A site that mixes exposed hydrocarbon with charged side chains poses a chemical problem: a binder must cover the former without stripping water from charges it cannot pair. The target here, a DUF1902 domain-containing protein from Gammaproteobacteria, offered such a surface to a 63-residue minibinder. Nothing was measured in the laboratory; all structures were modelled, and each effect was judged from the computed interface.

Target sequence: MKKTFNLDHPKIKVPRVVDSVKHEIRKFLKKERKKPLPSDTKYWGFDCRCGQSEEAAAVVELPLLMETIDDLVANNVMTIYVEITAKAVKVEDSPR

Starting binder sequence: SEEEEEEERLLRSHERAAQSLEGAREFIRWVRRNRRRLRRLRRNARRIRAAYDFAQDTIDDAQ

Co-folded model of the target and the binder:
Amino acid sequence: MKKTFNLDHPKIKVPRVVDSVKHEIRKFLKKERKKPLPSDTKYWGFDCRCGQSEEAAAVVELPLLMETIDDLVANNVMTIYVEITAKAVKVEDSPR
Amino acid sequence: SEEEEEEERLLRSHERAAQSLEGAREFIRWVRRNRRRLRRLRRNARRIRAAYDFAQDTIDDAQ
């Protein structure tokens, strides 16, 4: 996913637009996690960048992506760039 | 302090691992087992709650 979200909607209030952005992200992650794993892959991992633009985007840990979006909104940022790239994480010995 | 820095490194390690369903489950278990120690990391309280909620959402989405 490489997408710029505009939170300034003429008919929808910002908190609802933010909720839809987060829902789209969760839907994307769910879809990616369901894809067949390549050989020697334990699970799908994700590299994330987020910011007010593609150029200003910073690396963020996936579990903190939603808080990062909230922080941008709290600072009156109305355009949010989200980049999520799936990566294969290698299989390691796992007894269960 | 040195103890706080080590606990923060451990938190970061568990956060990075919490990208899969199993990793999310492990993160939640770890937070629950270590509630007392993690509460002392007051500057990390918001971060821990955010990562916990994300991990819970990952589990819920898999059901």
């Amino acid at each position: 996913m490489k997408k710029t979200f505009n939170l300034d909607h003429p008919k929808i209030k910002v908190p609802r637009v933010v909720d839809s952005v987060k829902h789209e992200i969760r839907k994307f992650l769910k879809k990616e996690r369901k894809k067949p794993l390549p050989s020697d892959t334990k699970y799908w991992g994700f590299d994330c960048r987020c910011g007010q633009s593609e150029e200003a985007a910073a690396v963020v840990e996936l579990p903190l992506l939603m808080e990062t979006i909230d922080d941008l909104v709290a600072n009156n940022v109305m355009t949010i760039y989200v980049e999520i790239t799936a990566k294969a994480v290698k299989v390691e010995d796992s007894p269960r | 302090s040195e103890e706080e820095e080590e606990e923060e490194r451990l938190l970061r390690s568990h956060e990075r691992a919490a990208q899969s369903l199993e990793g999310a489950r492990e993160f939640i278990r770890w937070v629950r087992r270590n509630r007392r120690r993690l509460r002392r990391l007051r500057r990390n309280a918001r971060r821990i709650r955010a990562a916990y909620d994300f991990a819970q959402d990952t589990i819920d989405d898999a059901q």

A script chose the mutations, all in the binder, and each variant was made from and compared with the best design so far.

The first variant was p.Ala50Trp/p.Asp61Glu, in the binder's third helix. Ala50 rested against target Glu67, while Asp61 formed a salt bridge with target Arg26 and a backbone hydrogen bond to Lys30. Predicted binding was greatly reduced, and the binder could not be placed reliably. Tryptophan may have been too large for the space, although the two mutations could not be separated.

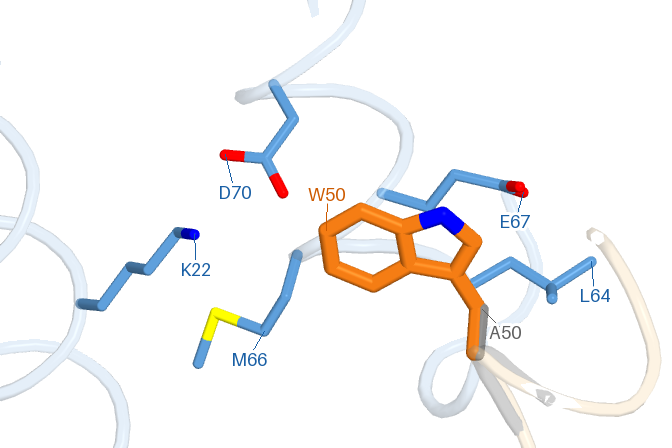
The p.Ala50Trp mutation, overlaid on the earlier pose near target Leu64, Met66 and Glu67, with the old side chain gray, the new one orange and target residues blue. These views use one predicted model apiece and draw its polar contacts as dashes; the discussion ignores those that don't recur across predictions.

In the same helix, p.Arg47Tyr/p.Phe54Pro replaced an arginine lying against target Leu64 and a phenylalanine nestled among target Leu29, Leu62, Pro63 and Met66. A large predicted loss followed, with no dependable binding mode. Proline probably disturbed the helix as well as removing the aromatic ring.

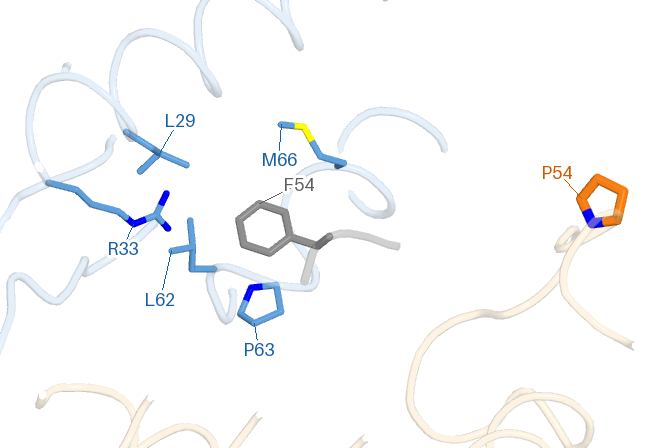
The p.Phe54Pro mutation, overlaid on the earlier pose, with target Leu29, Leu62, Pro63 and Met66.

The variant p.Ala51Leu/p.Phe54Ile altered that phenylalanine together with Ala51, which only grazed target Pro63 and Leu64. It was predicted to impair binding severely, and its placement was uncertain. Both new side chains were nonpolar, suggesting that shape mattered as well as hydrophobicity.

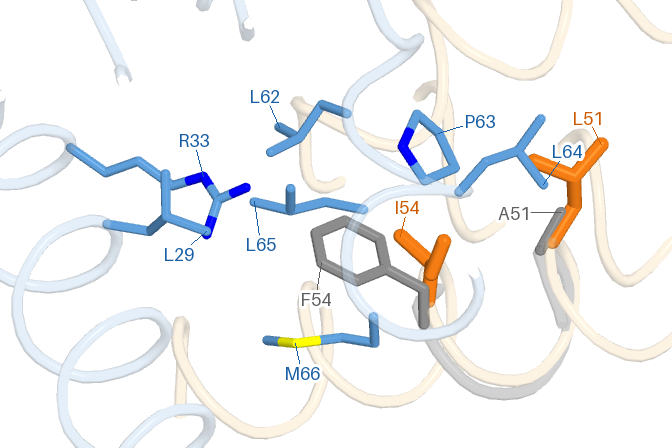
The p.Ala51Leu/p.Phe54Ile pair, overlaid on the earlier pose, with target Leu29, Leu62, Pro63 and Leu64.

Next, p.Ser20Leu/p.Thr58Trp changed a loop serine touching target Tyr43 and a third-helix threonine just within reach of target Arg33. Predicted binding fell sharply. No trustworthy complex emerged, and either enlargement might have crowded the interface.

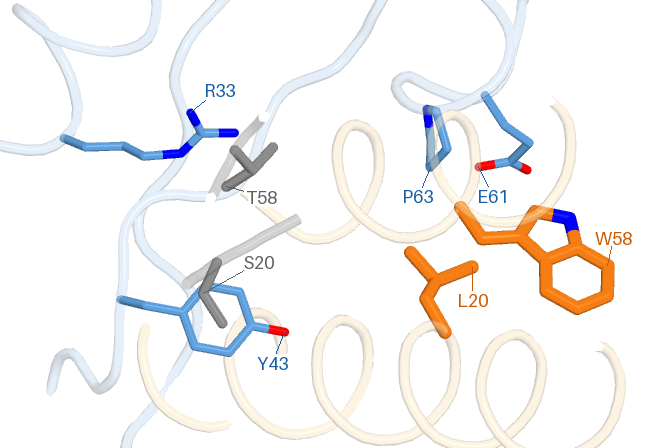
The p.Ser20Leu/p.Thr58Trp pair, overlaid on the earlier pose, with target Arg33 and Tyr43.

In p.Arg16Ala/p.Thr58Ile, the same threonine was exchanged along with a first-helix arginine that leaned on target Glu61. The predicted loss was large and left the binder's position unresolved. Removing a positive charge beside the glutamate may have contributed.

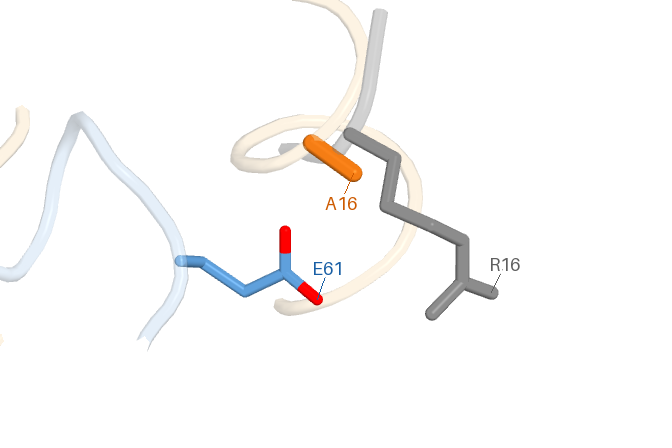
The p.Arg16Ala mutation beside target Glu61.

The pair p.Gln19Asn/p.Phe54Leu involved Phe54 in its hydrophobic patch and Gln19 in the first helix. Gln19 contacted target Gly45 and Leu62, hydrogen-bonded to the backbone of target Phe46, and made a backbone hydrogen bond to target Arg33. Predicted binding was much reduced, with no credible docking. Asparagine may have been too short to reach the target backbone, and leucine may have filled the patch less well.

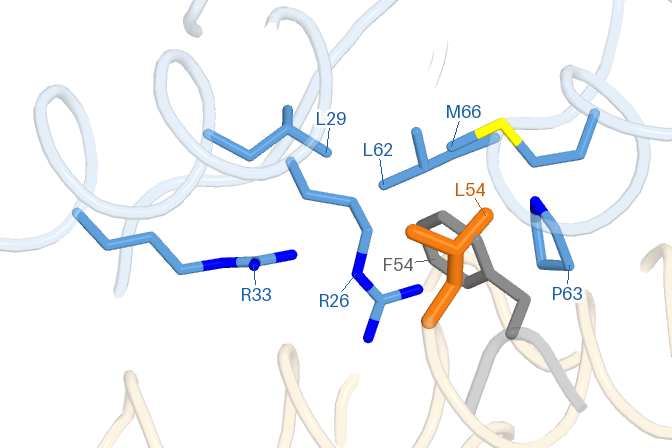
The p.Phe54Leu mutation among target Leu29, Leu62, Pro63 and Met66.

The variant p.Leu10Arg/p.Ser13Ala changed first-helix residues that had no persistent contact with the target. Predicted binding was improved, and this became the best design so far. Arg10 remained clear of the target, but binder Ala13 and His14 now met target Pro95, and binder Glu26 hydrogen-bonded to target Ser94. Alanine may have steadied the helix, and arginine suits a solvent-facing position, but neither was tested alone.

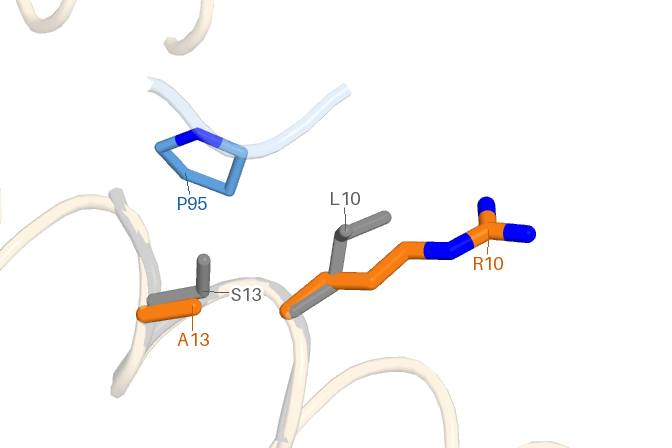
The p.Leu10Arg/p.Ser13Ala pair, with target Pro95.

On this new background, p.Glu15Gln neutralised a first-helix glutamate that brushed target Pro63 and Leu64. The result was a predicted loss. Gln15 made only glancing contact with those residues and target Glu61, while binder Arg16 lost its contact with Glu61 and binder Glu26 its hydrogen bond. Removing the charge apparently offered nothing while the side chain stayed polar.

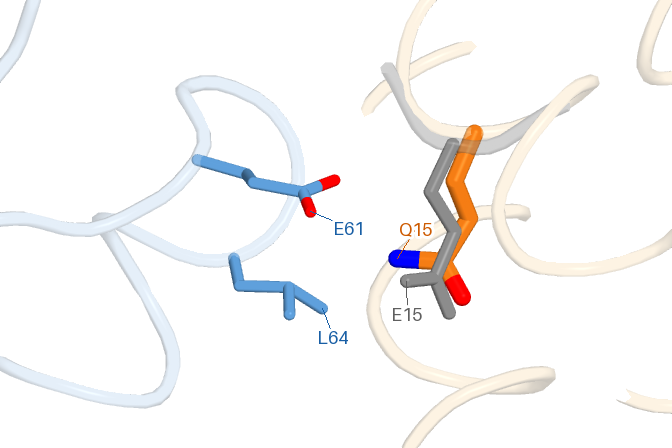
The p.Glu15Gln mutation beside target Glu61 and Leu64.

With p.Ala50Trp/p.Ala51Ile, the alanines facing target Glu67 and the Pro63–Leu64 segment were both enlarged. Predicted binding dropped steeply, and no reliable arrangement was found. The third helix probably approached the target too closely here to accept such bulk.

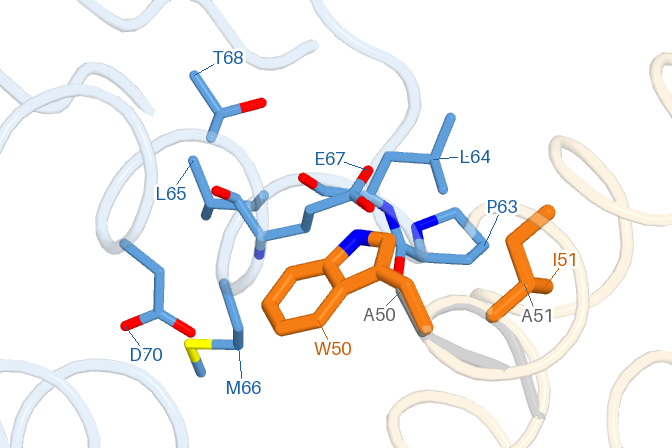
The p.Ala50Trp/p.Ala51Ile pair, overlaid on the earlier pose, with target Pro63, Leu64 and Glu67.

The single mutation p.Phe54Tyr added a hydroxyl to the ring contacting target Leu29, Leu62, Pro63 and Met66. It was predicted to impair binding greatly. Tyr54 hydrogen-bonded to target Arg33 and retained Leu62 and Pro63, but no longer engaged Leu29 or Met66. Binder Arg16, Gln19 and Glu26 also lost contacts. Together with the earlier variants, this suggested a patch fitted to a plain phenyl ring, where a new hydrogen bond could not repay disturbed packing.

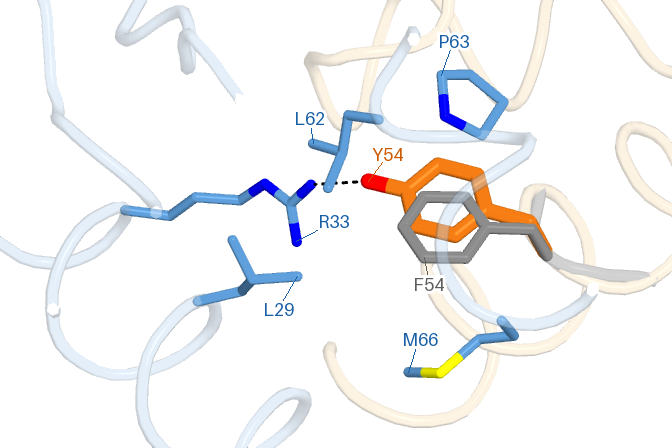
The p.Phe54Tyr mutation with target Leu29, Arg33, Leu62, Pro63 and Met66.

The variant p.Gln19Tyr/p.Thr58Trp put aromatic rings in place of the glutamine bonded to the target's Phe46 backbone and the threonine near target Arg33. A large predicted loss resulted, without a well-defined complex. Tyrosine probably could not mimic the amide's hydrogen bonding, though the tryptophan may have sufficed to cause the loss.

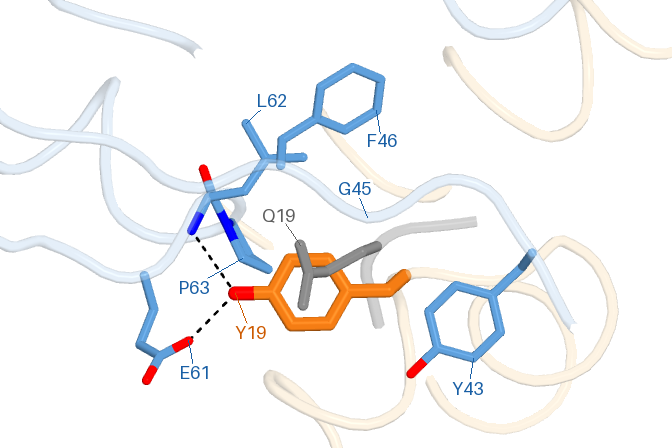
The p.Gln19Tyr mutation near target Tyr43, Gly45, Phe46 and Leu62.

Alone, p.Ala51Asn replaced the methyl group at the fringe of target Pro63 and Leu64. Predicted binding was severely reduced, and the binder found no settled position. Since variants carrying leucine or isoleucine here had also fared badly, the light contact probably concealed a tight space.

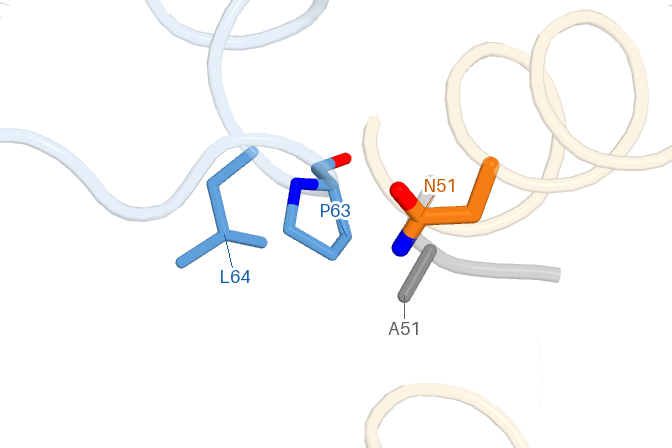
The p.Ala51Asn mutation beside target Pro63 and Leu64.

Then p.Thr58Trp was examined by itself, at the position that skimmed target Arg33. This gave a large predicted loss. Trp58 lay against Arg33, but binder Gln19 lost both its backbone hydrogen bond to that arginine and its contact with target Leu62, and the Glu26 hydrogen bond disappeared. Extra bulk here seemed to come at the expense of Gln19.

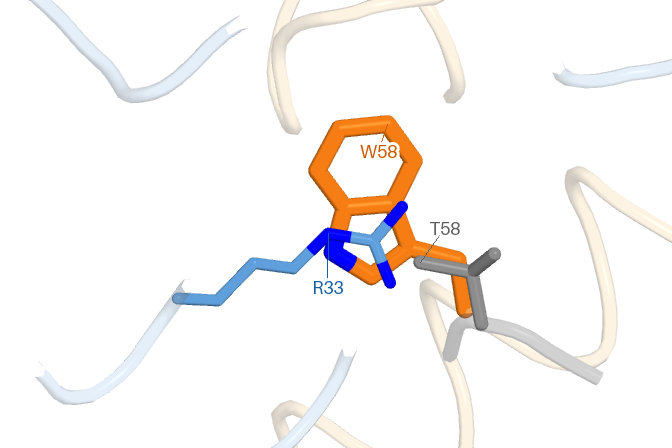
The p.Thr58Trp mutation beside target Arg33.

In p.Arg46Glu/p.Asp61Glu, both original residues formed salt bridges, Arg46 with target Glu67 and Asp71, and Asp61 with target Arg26. Predicted binding was greatly reduced. Glu61 of the binder kept the bridge to Arg26 but not the backbone hydrogen bond to target Lys30, and binder Glu26 lost its hydrogen bond. Glu46 placed a negative charge near target Glu67, making repulsion the likelier cause, although it was not isolated.

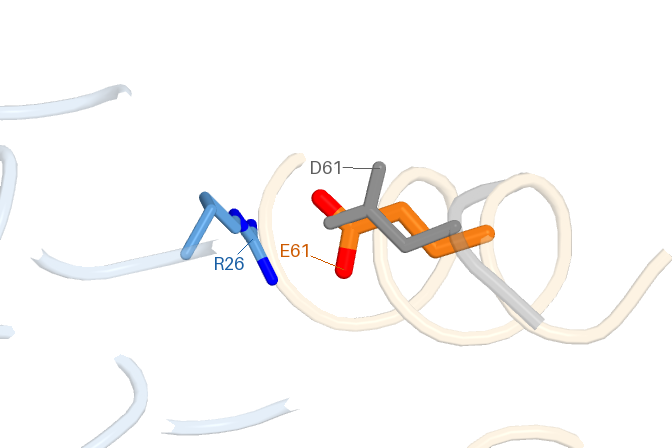
The p.Asp61Glu mutation beside target Arg26.

The mutation p.Glu15Ile returned to the glutamate at the edge of target Pro63 and Leu64. It yielded a predicted gain and became the best design so far. Ile15 sat against both residues, and binder Ala18 now reached Pro63. The gain came despite losing the Ala13–Pro95, Glu26–Ser94 and Phe54–Met66 contacts (binder residue first). Because glutamine had not helped, the benefit probably came from covering nonpolar surface rather than simply removing a charge.

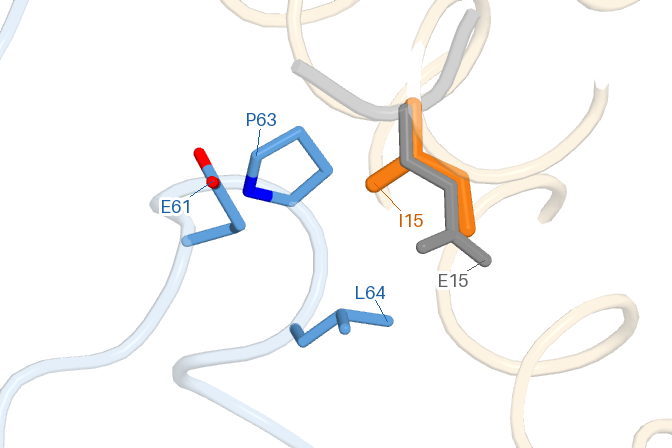
The p.Glu15Ile mutation with target Glu61, Pro63 and Leu64.

From that design, p.Ala13Pro replaced an alanine now only marginally touching target Pro95. Predicted binding was reduced. Pro13 had no lasting target contact, although binder Gln19 gained one with target Pro63. The contacts explained little; proline may have distorted the first helix.

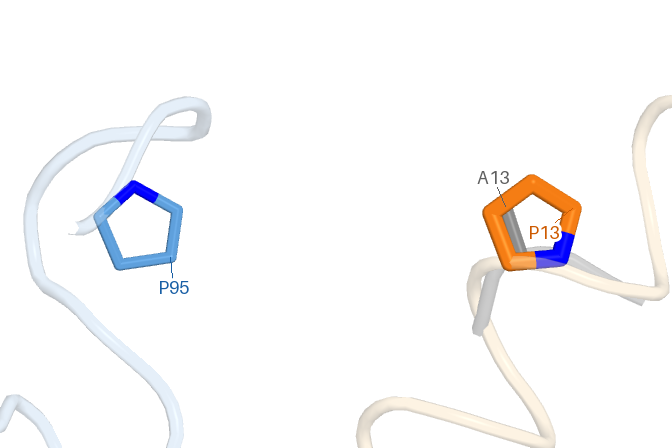
The p.Ala13Pro mutation near target Pro95.

The variant p.Gln19Trp/p.Arg47Tyr replaced the arginine on target Leu64 and the hydrogen-bonding glutamine, which now lay against target Tyr43, Gly45 and Leu62. It was predicted to impair binding heavily, and no convincing complex formed. Like asparagine and tyrosine, tryptophan may have been unable to reproduce glutamine's fit, but each had been accompanied by another mutation.

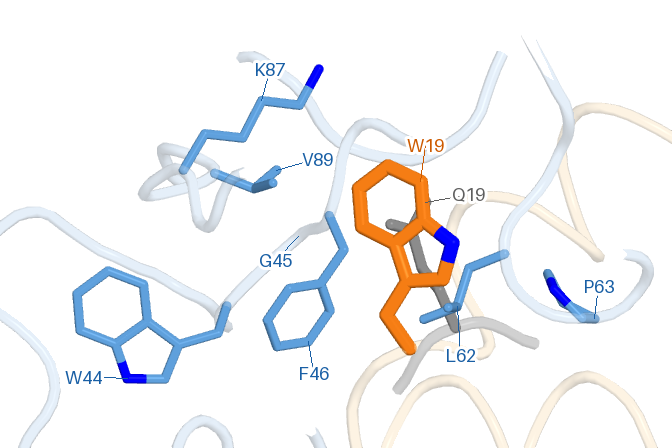
The p.Gln19Trp mutation near target Gly45, Phe46, Leu62 and Pro63.

The best design overall carried p.Leu10Arg/p.Ser13Ala/p.Glu15Ile. Its interface was modelled with confidence, and its predicted binding was greatly improved over the start.

Final binder sequence: SEEEEEEERRLRAHIRAAQSLEGAREFIRWVRRNRRRLRRLRRNARRIRAAYDFAQDTIDDAQ

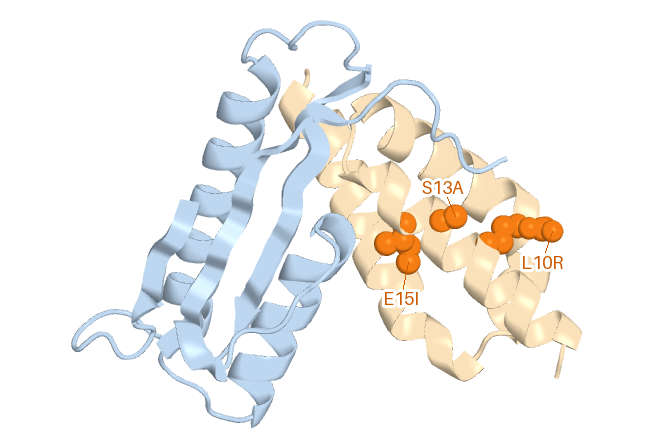
The final complex, with the target pale blue, the binder pale orange and the side chains that differ from the start as orange spheres.

The predictions favored a binder with a nonpolar centre: phenylalanine at position 54 against target Leu29, Leu62 and Pro63, and isoleucine at 15 over target Pro63 and Leu64. Beside it, they favored keeping Gln19 to hydrogen-bond with the target backbone at Phe46, and small residues at binder positions 50, 51 and 58. Around the rim, the modelled charges were complementary, with binder Arg16 facing target Glu61, Arg46 facing target Glu67 and Asp71, and Asp57 and Asp61 facing target Arg26. The predictions argued against proline within the helices, a hydroxyl on the central ring, an acid at position 46 and bulk where the third helix approached the target, although several of these preferences rested only on paired mutations.